# Mutating an antibody against Liberibacter lysozyme

The target is lysozyme from Candidatus Liberibacter solanacearum: MAITEQQADDLLKRDISKCLSQVFTVSPILIHAGENRISAIGDFVFNLGIGRYRASTLRKCVDAEDWKSASHECKRWVFAGGKKLKGLVARREIEAELLLEN

The starting antibody Fv, numbered sequentially along each chain: VH: QVQLVQSGAEVKKPGASVKVSCKAFGYTSTNYQMHWVRQAPGQGLEWVGWIFIGNGTTRYAQKFQGRVTMTRDTSISTAYMELSRLRSDDTAVYYCARITLSSPLYFDSWGQGTMVTVSS VL: DIQMTQSPSSVSASVGDRVTIACQASQYISKYLNWYQQRPGKAPQLLIYKASNLASGVPSRFSGSGSGTDFTLTINSLQPEDFATYYCQQAYRSSSTFGGGTKLEIK

Predicted structure:
Amino acid sequence: MAITEQQADDLLKRDISKCLSQVFTVSPILIHAGENRISAIGDFVFNLGIGRYRASTLRKCVDAEDWKSASHECKRWVFAGGKKLKGLVARREIEAELLLEN
Amino acid sequence: QVQLVQSGAEVKKPGASVKVSCKAFGYTSTNYQMHWVRQAPGQGLEWVGWIFIGNGTTRYAQKFQGRVTMTRDTSISTAYMELSRLRSDDTAVYYCARITLSSPLYFDSWGQGTMVTVSS
Amino acid sequence: DIQMTQSPSSVSASVGDRVTIACQASQYISKYLNWYQQRPGKAPQLLIYKASNLASGVPSRFSGSGSGTDFTLTINSLQPEDFATYYCQQAYRSSSTFGGGTKLEIK
């Protein structure tokens, strides 16, 4: 599934600023990684919290600059209360595409 | 405009250590990476490593792992690179260069360079 | 490590000439290739980022192209201030690497 240009743009405008300090403290590599990847992890942290990101395999992939694995791991985070939620699937797909597009 | 000002030239003997400083002016955020790049006389540019100013996290080129230590003192906006067990082929100009959010893929500011000469 | 091979290592040219400098990566780096100009005794300065984007204040006679592994810097109508050394730099990984440099000398 490809994200729309509008969906990517909206993500960049709203979410990146709220999470930047937390994200850079946990994964300083991201300063080098470009706006799309910063936005993807910023959105992930805004949605799911810094604690889940810090402890995740996703964070390990990011810190290794393994963007294909990071994209794959990002897509796993689609459950709330034991149920797969379409809204989480949609957000993870957008984030996963941004992780690949630098 | 951000200005990076480095410490002065150093002459060292083989086996010694050197610590080069890089003070940042005109930038108050700590959300940036300071990179170090060296250039031996008549040679090209060689990346040494980076330090994230916000929390001191480092990454070093494999060639320098075990001999280089990068630190910072945010109270005086200064980053440091220390290279130990010097040998003659460490003779080079050492540059600091930074990457920020507004320039995430390239070095937007460079220090003037610090010449380190290693000779017996 | 990603190895960057620049060619030629030096070139002699005259004011007004067109010069092309090549840079080849040892593996795929997409468009994450930058070009720097270094004058004698000075720190490098950014010319081109992400293969083809001119940095602020860089004259339009400079241009960059390429993607994947093969990249080119072109200088149209050389000026006296263009005689310097040029480096490519991969930005695909944070553990960056530079090409060996191309020294542009006045003929």

Every structure and outcome here is a computed prediction, untested by experiment.

## The CDR3 loops and their neighbors

What do heavy-chain I99->F and light-chain R93->N do together? The candidate ranks lower than the starting design. Originally, I99 only grazes target I31 and H32, while R93 rests against target E65 and hydrogen-bonds to H32 through its own backbone. The model cannot place the mutant reliably, so its contacts offer no explanation.

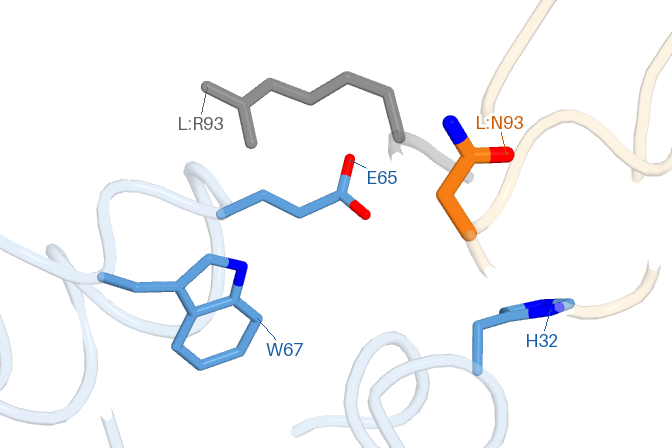
Light-chain R93->N near target H32, E65 and W67, with the old side chain in gray, the new one in orange and target residues in blue. Here and below, any dashes link polar atoms that lie close in one sampled model; the discussion ignores those that don't recur across predictions.

How about heavy-chain N31->W with heavy-chain P104->L? This pair underperforms badly in silico. Both original residues brush target I31, and P104 also brushes H32. No dependable binding geometry emerges afterward. A bulky tryptophan may not fit, or the loop may need proline's rigidity.

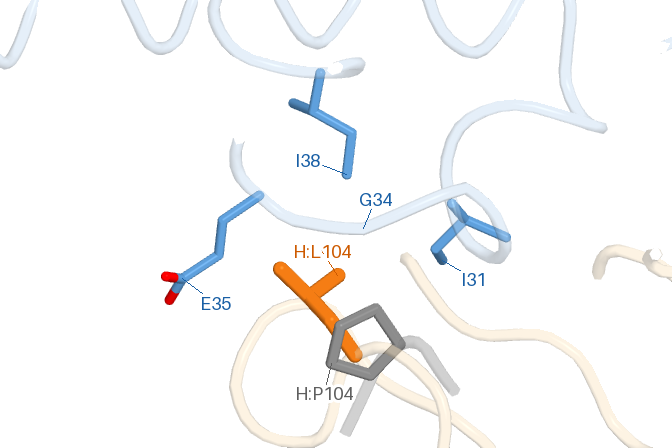
Heavy-chain P104->L beside target I31, G34, E35 and I38.

What happens with heavy-chain F52->M alone? Predicted affinity is far lower. F52 lies against target F24, P28 and I31, a hydrophobic patch on a helical surface, and with methionine the model finds no convincing complex. Methionine is hydrophobic too, so the patch probably needs the broad, rigid shape of the ring.

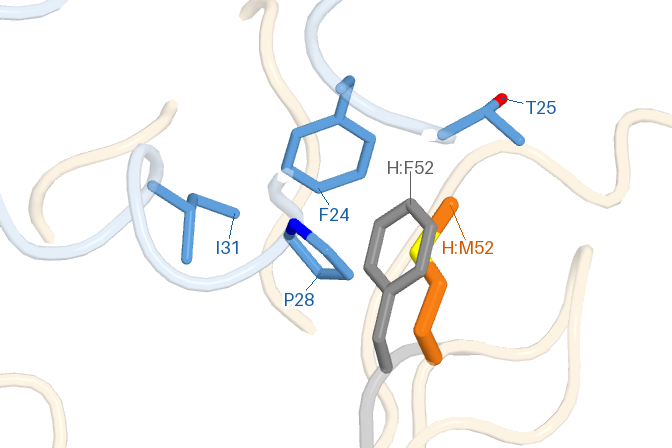
Heavy-chain F52->M among target F24, T25, P28 and I31.

Where does heavy-chain L101->Y with light-chain R93->K land? It ranks higher and replaces the start as the best design so far. Y101 keeps leucine's contact with target F24, now ring against ring. K93 gives up arginine's hydrogen bond to target H32 and its contact with E65. Elsewhere, heavy-chain Q33 gains packing and a hydrogen bond with H32, and heavy-chain L105 meets target I31. The aromatic pairing may help, but neither mutation is tested alone.

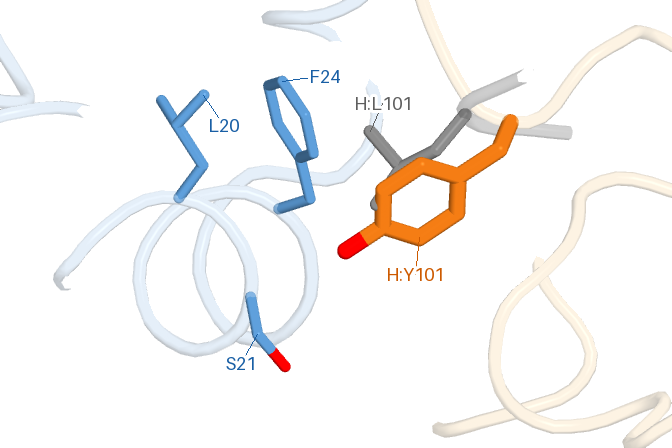
Heavy-chain L101->Y near target L20, S21 and F24, with the old binder laid onto the new pose.

## Around target I31 and H32

What does heavy-chain I99->V change? By the model, the candidate is more likely to bind, and V99 is kept. Isoleucine only skims target I31 and H32, yet the smaller valine sits against H32, which suggests that trimming a carbon lets the surfaces settle differently. Heavy-chain N31 gains a hydrogen bond to target S21 and contact with F24, heavy-chain F52 shifts from target T25 to F24, and heavy-chain Q33 lets go of H32.

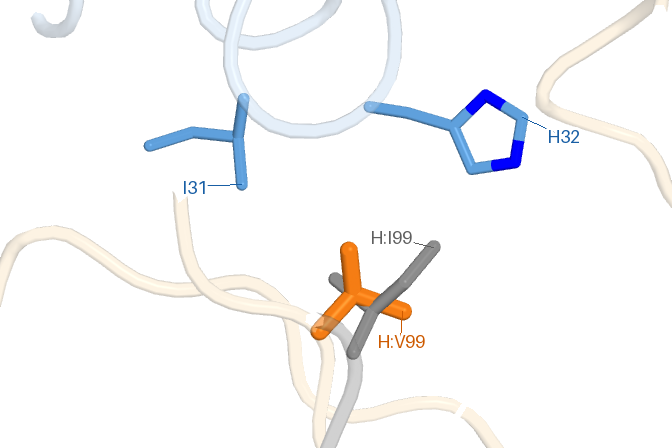
Heavy-chain I99->V beside target I31 and H32, with the old binder overlaid on the new pose.

And heavy-chain V99->L with light-chain Y32->S? The pair ranks below the best design so far. L99 hardly reaches target I31 and H32, and the serine loses tyrosine's hydrogen bond to the backbone of target E101. Much of the previous rearrangement reverses: heavy-chain N31 leaves target S21 and F24, and heavy-chain Q33 returns to H32. Leucine is the same size as isoleucine, so bulk at position 99 is a plausible cause.

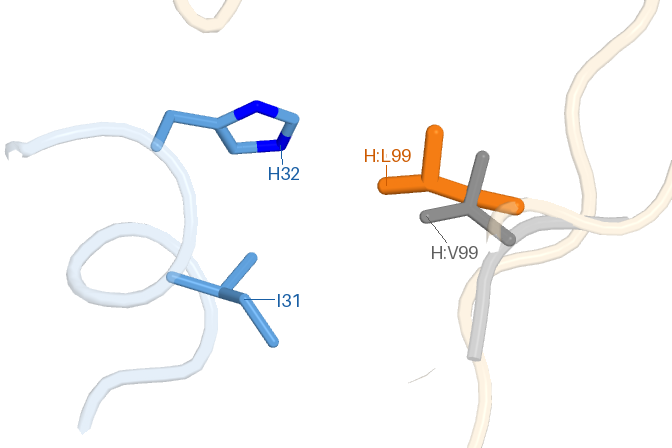
Heavy-chain V99->L beside target I31 and H32, with the old binder laid onto the new pose.

What comes of heavy-chain N31->L and Q33->A? Predicted affinity is higher, and both mutations are carried forward. L31 trades a hydrogen bond to target S21 for nonpolar contact, and stays against F24. A33 gives up glutamine's hydrogen bond to the target P28 backbone and most of its contact with I31. Meanwhile, target H32 gains a hydrogen bond from heavy-chain H35 and contact with heavy-chain W50. Alanine may make room for the histidine, though its effect cannot be separated from leucine's.

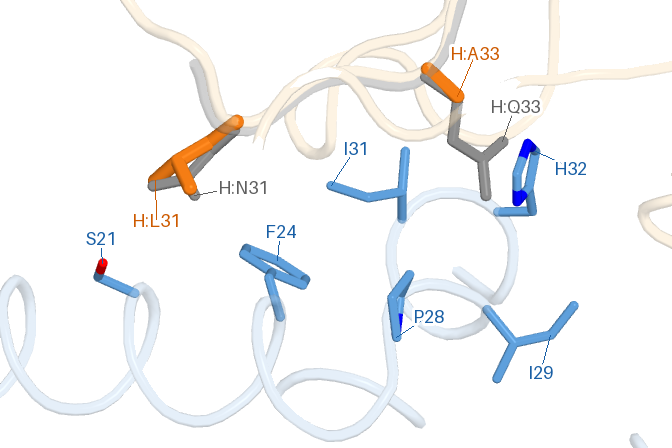
Heavy-chain N31->L and Q33->A with target S21, F24, P28, I29, I31 and H32.

How does heavy-chain W50->N fare alongside heavy-chain V99->Y? It ranks far lower. W50 spans target P28, I29 and H32, whereas the small, polar asparagine scarcely reaches H32. Y99 keeps valine's contact with H32 and adds target I31, but heavy-chain P104 comes away from target H32 and G34. The new contacts apparently cannot make up for those lost.

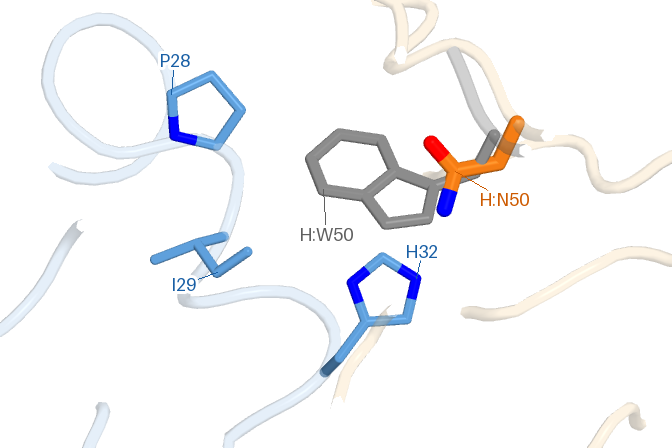
Heavy-chain W50->N facing target P28, I29 and H32.

What about heavy-chain A33->N with light-chain S94->R? This candidate underperforms the best design so far in silico. Where alanine makes little contact, N33 hydrogen-bonds to target H32 and the P28 backbone. R94 reaches target I29 and the H32 backbone but loses serine's side-chain hydrogen bond to E65. Heavy-chain R59 also loses its bond to target D63, and light-chain Y32 leaves target N102. Burying polar groups means stripping away their water, a cost the new bonds may not repay.

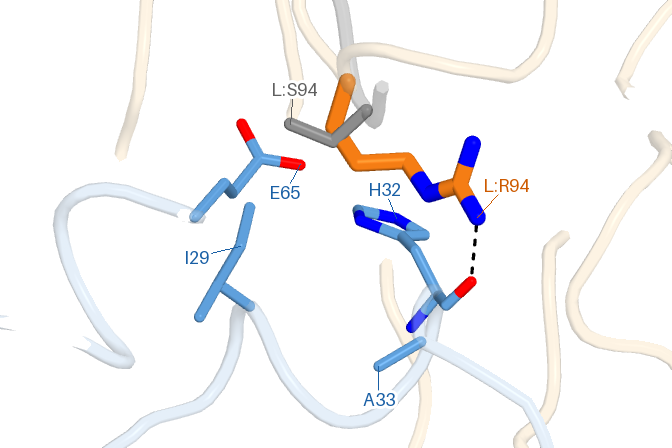
Light-chain S94->R near target I29, H32, A33 and E65.

## CDR-H2 and the surface around target P28

What follows from heavy-chain N55->F with heavy-chain V99->L? The model finds binding much less likely. N55 hydrogen-bonds to the backbone of target T25, which a phenylalanine side chain cannot do, and V99 rests against target H32. Both interactions may suffer, but the mutant's placement is too uncertain to tell.

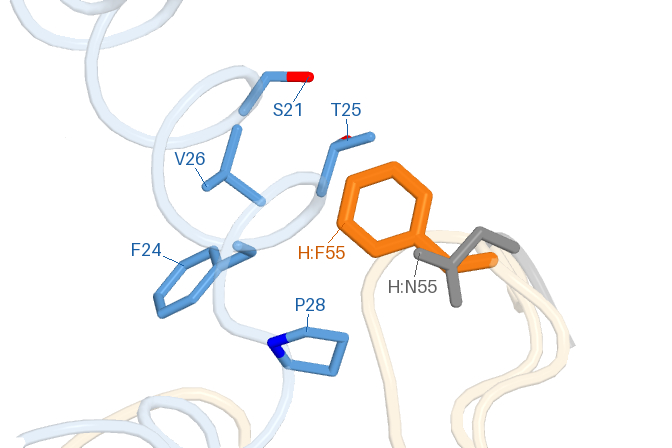
Heavy-chain N55->F near target S21, F24, T25, V26 and P28, with the variant laid onto the earlier design's pose.

How do heavy-chain F52->L and T57->V compare? Their predicted affinity is far lower. L52 keeps target P28 and picks up I29, but loses F24 and I31. V57 has no lasting contact where threonine met P28. Heavy-chain R59 and P104 lose contacts too. Together with the methionine result, this suggests that position 52 needs its aromatic ring.

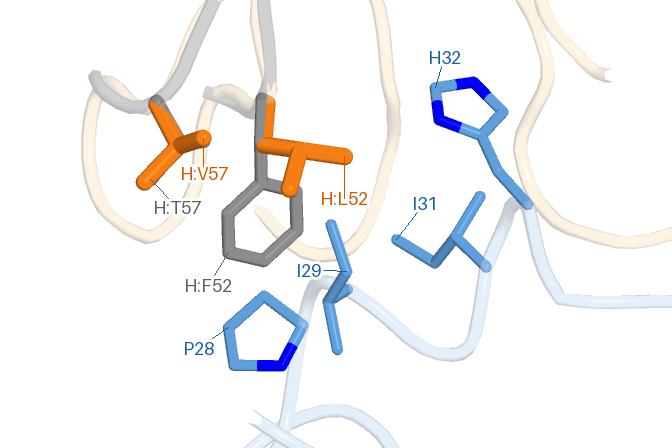
Heavy-chain F52->L and T57->V with target P28, I29, I31 and H32, the old binder overlaid on the new pose.

What is the effect of heavy-chain W50->Y with light-chain K93->H? The candidate falls far down the ranking. Y50 holds target H32 but loses P28 and I29, so a single ring seems too small to cover this surface. In the best design so far, K93 lies along target E65 and hydrogen-bonds to its backbone; histidine keeps the contact without the bond. Either loss could contribute.

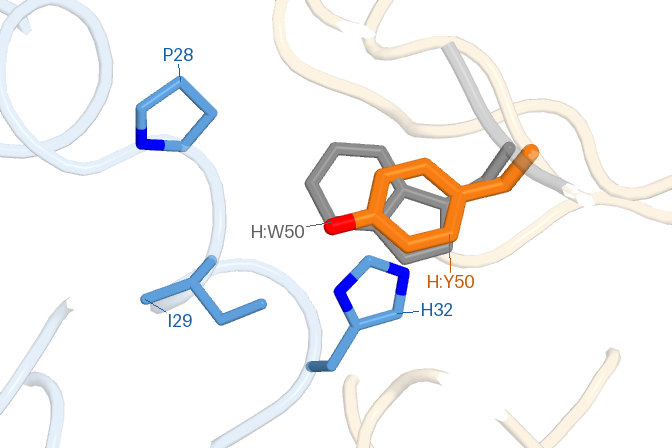
Heavy-chain W50->Y facing target P28, I29 and H32.

What if heavy-chain W50->K and R59->W exchange the places of a tryptophan and a positive charge? The exchange underperforms by a wide margin in silico. K50 touches and hydrogen-bonds to target H32, and W59 takes over P28 and I29. However, arginine's salt bridge with target E65 and its hydrogen bond to the D63 backbone are gone. Covering the same hydrophobic residues appears insufficient when the charge leaves its acidic partner.

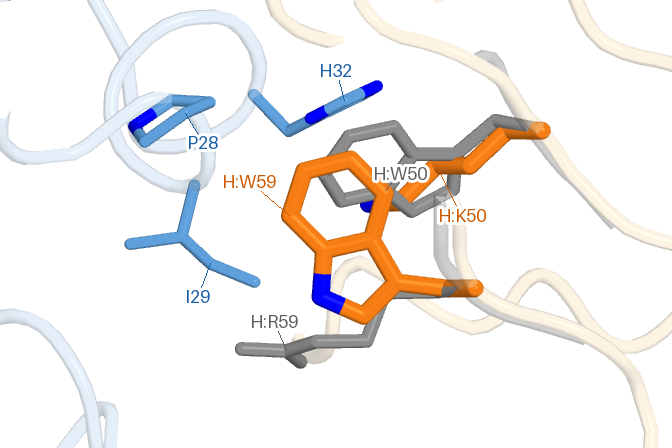
Heavy-chain W50->K and R59->W with target P28, I29 and H32, the old binder laid onto the new pose.

## CDR-L1 and the target's C-terminus

Where do heavy-chain T57->H and light-chain Y32->N leave things? The ranking is about the same, and neither is kept. H57 meets target P28 as threonine does, while N32 loses tyrosine's contact with target N102. Other shifts may cancel out: heavy-chain Y101 gains target I31 and I38, for example, while heavy-chain L31 loses target S21.

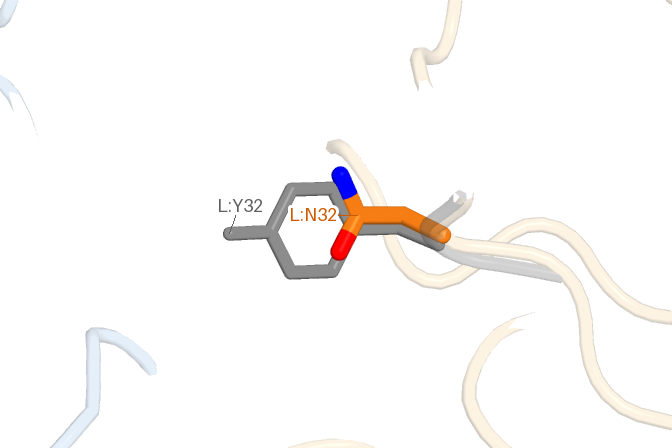
Light-chain Y32->N, with the old binder laid onto the new pose and no target residue close enough to draw.

What does light-chain Y32->S do on its own? Predicted affinity is essentially unchanged, so Y32 stays. Serine hydrogen-bonds to target N102 where tyrosine leans against it. This tolerance suggests that heavy-chain V99->L caused the drop when the two were paired, although that was in an earlier design.

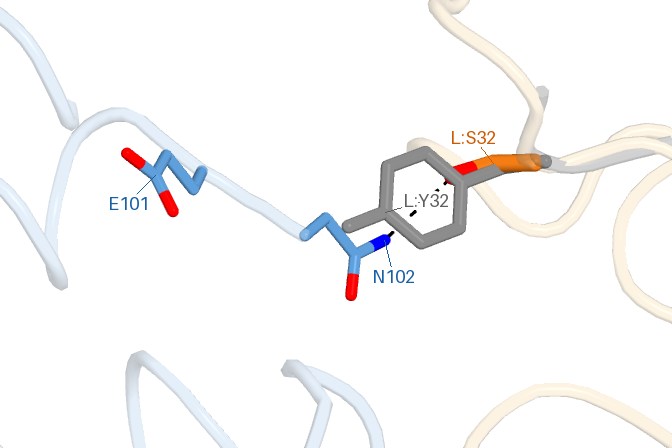
Light-chain Y32->S beside target E101 and N102.

## The whole interface

The best design overall is: VH: QVQLVQSGAEVKKPGASVKVSCKAFGYTSTLYAMHWVRQAPGQGLEWVGWIFIGNGTTRYAQKFQGRVTMTRDTSISTAYMELSRLRSDDTAVYYCARVTYSSPLYFDSWGQGTMVTVSS VL: DIQMTQSPSSVSASVGDRVTIACQASQYISKYLNWYQQRPGKAPQLLIYKASNLASGVPSRFSGSGSGTDFTLTINSLQPEDFATYYCQQAYKSSSTFGGGTKLEIK

It carries heavy-chain N31->L, Q33->A, I99->V and L101->Y, plus light-chain R93->K. It ranks far higher than the start, and its interface is predicted with confidence.

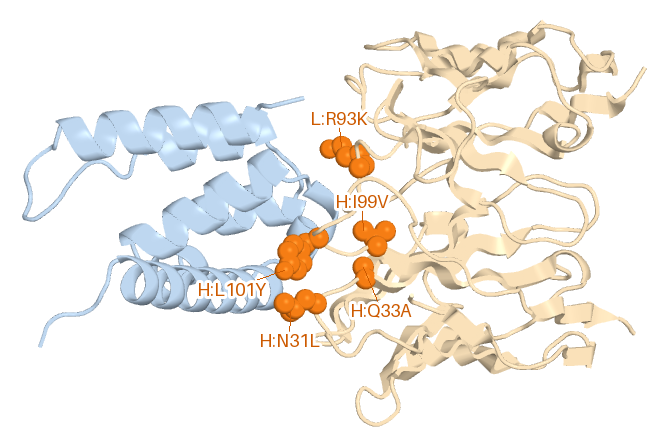
The final complex, with the target in pale blue, the binder in pale orange and side chains that differ from the start as orange spheres.

The predictions favor broad aromatic side chains over target F24, P28, I29 and I31. Heavy-chain F52 has the most direct support, and every candidate replacing heavy-chain W50 ranks far lower, though always with a second mutation. Heavy-chain L31 and Y101 add hydrophobic cover at F24.

Around target H32, they favor small side chains, alanine at heavy-chain 33 and valine at 99, with heavy-chain H35 supplying a hydrogen bond and P104 close by. The favored design also keeps polar partners at the edges: heavy-chain N55 for the target T25 backbone, heavy-chain R59 for target D63 and E65, and light-chain K93 and S94 for E65. Light-chain 32 tolerates smaller polar residues.

By the model, the things to avoid are shrinking the CDR-H2 aromatics, adding bulk around target H32, and giving up established polar contacts for new ones elsewhere.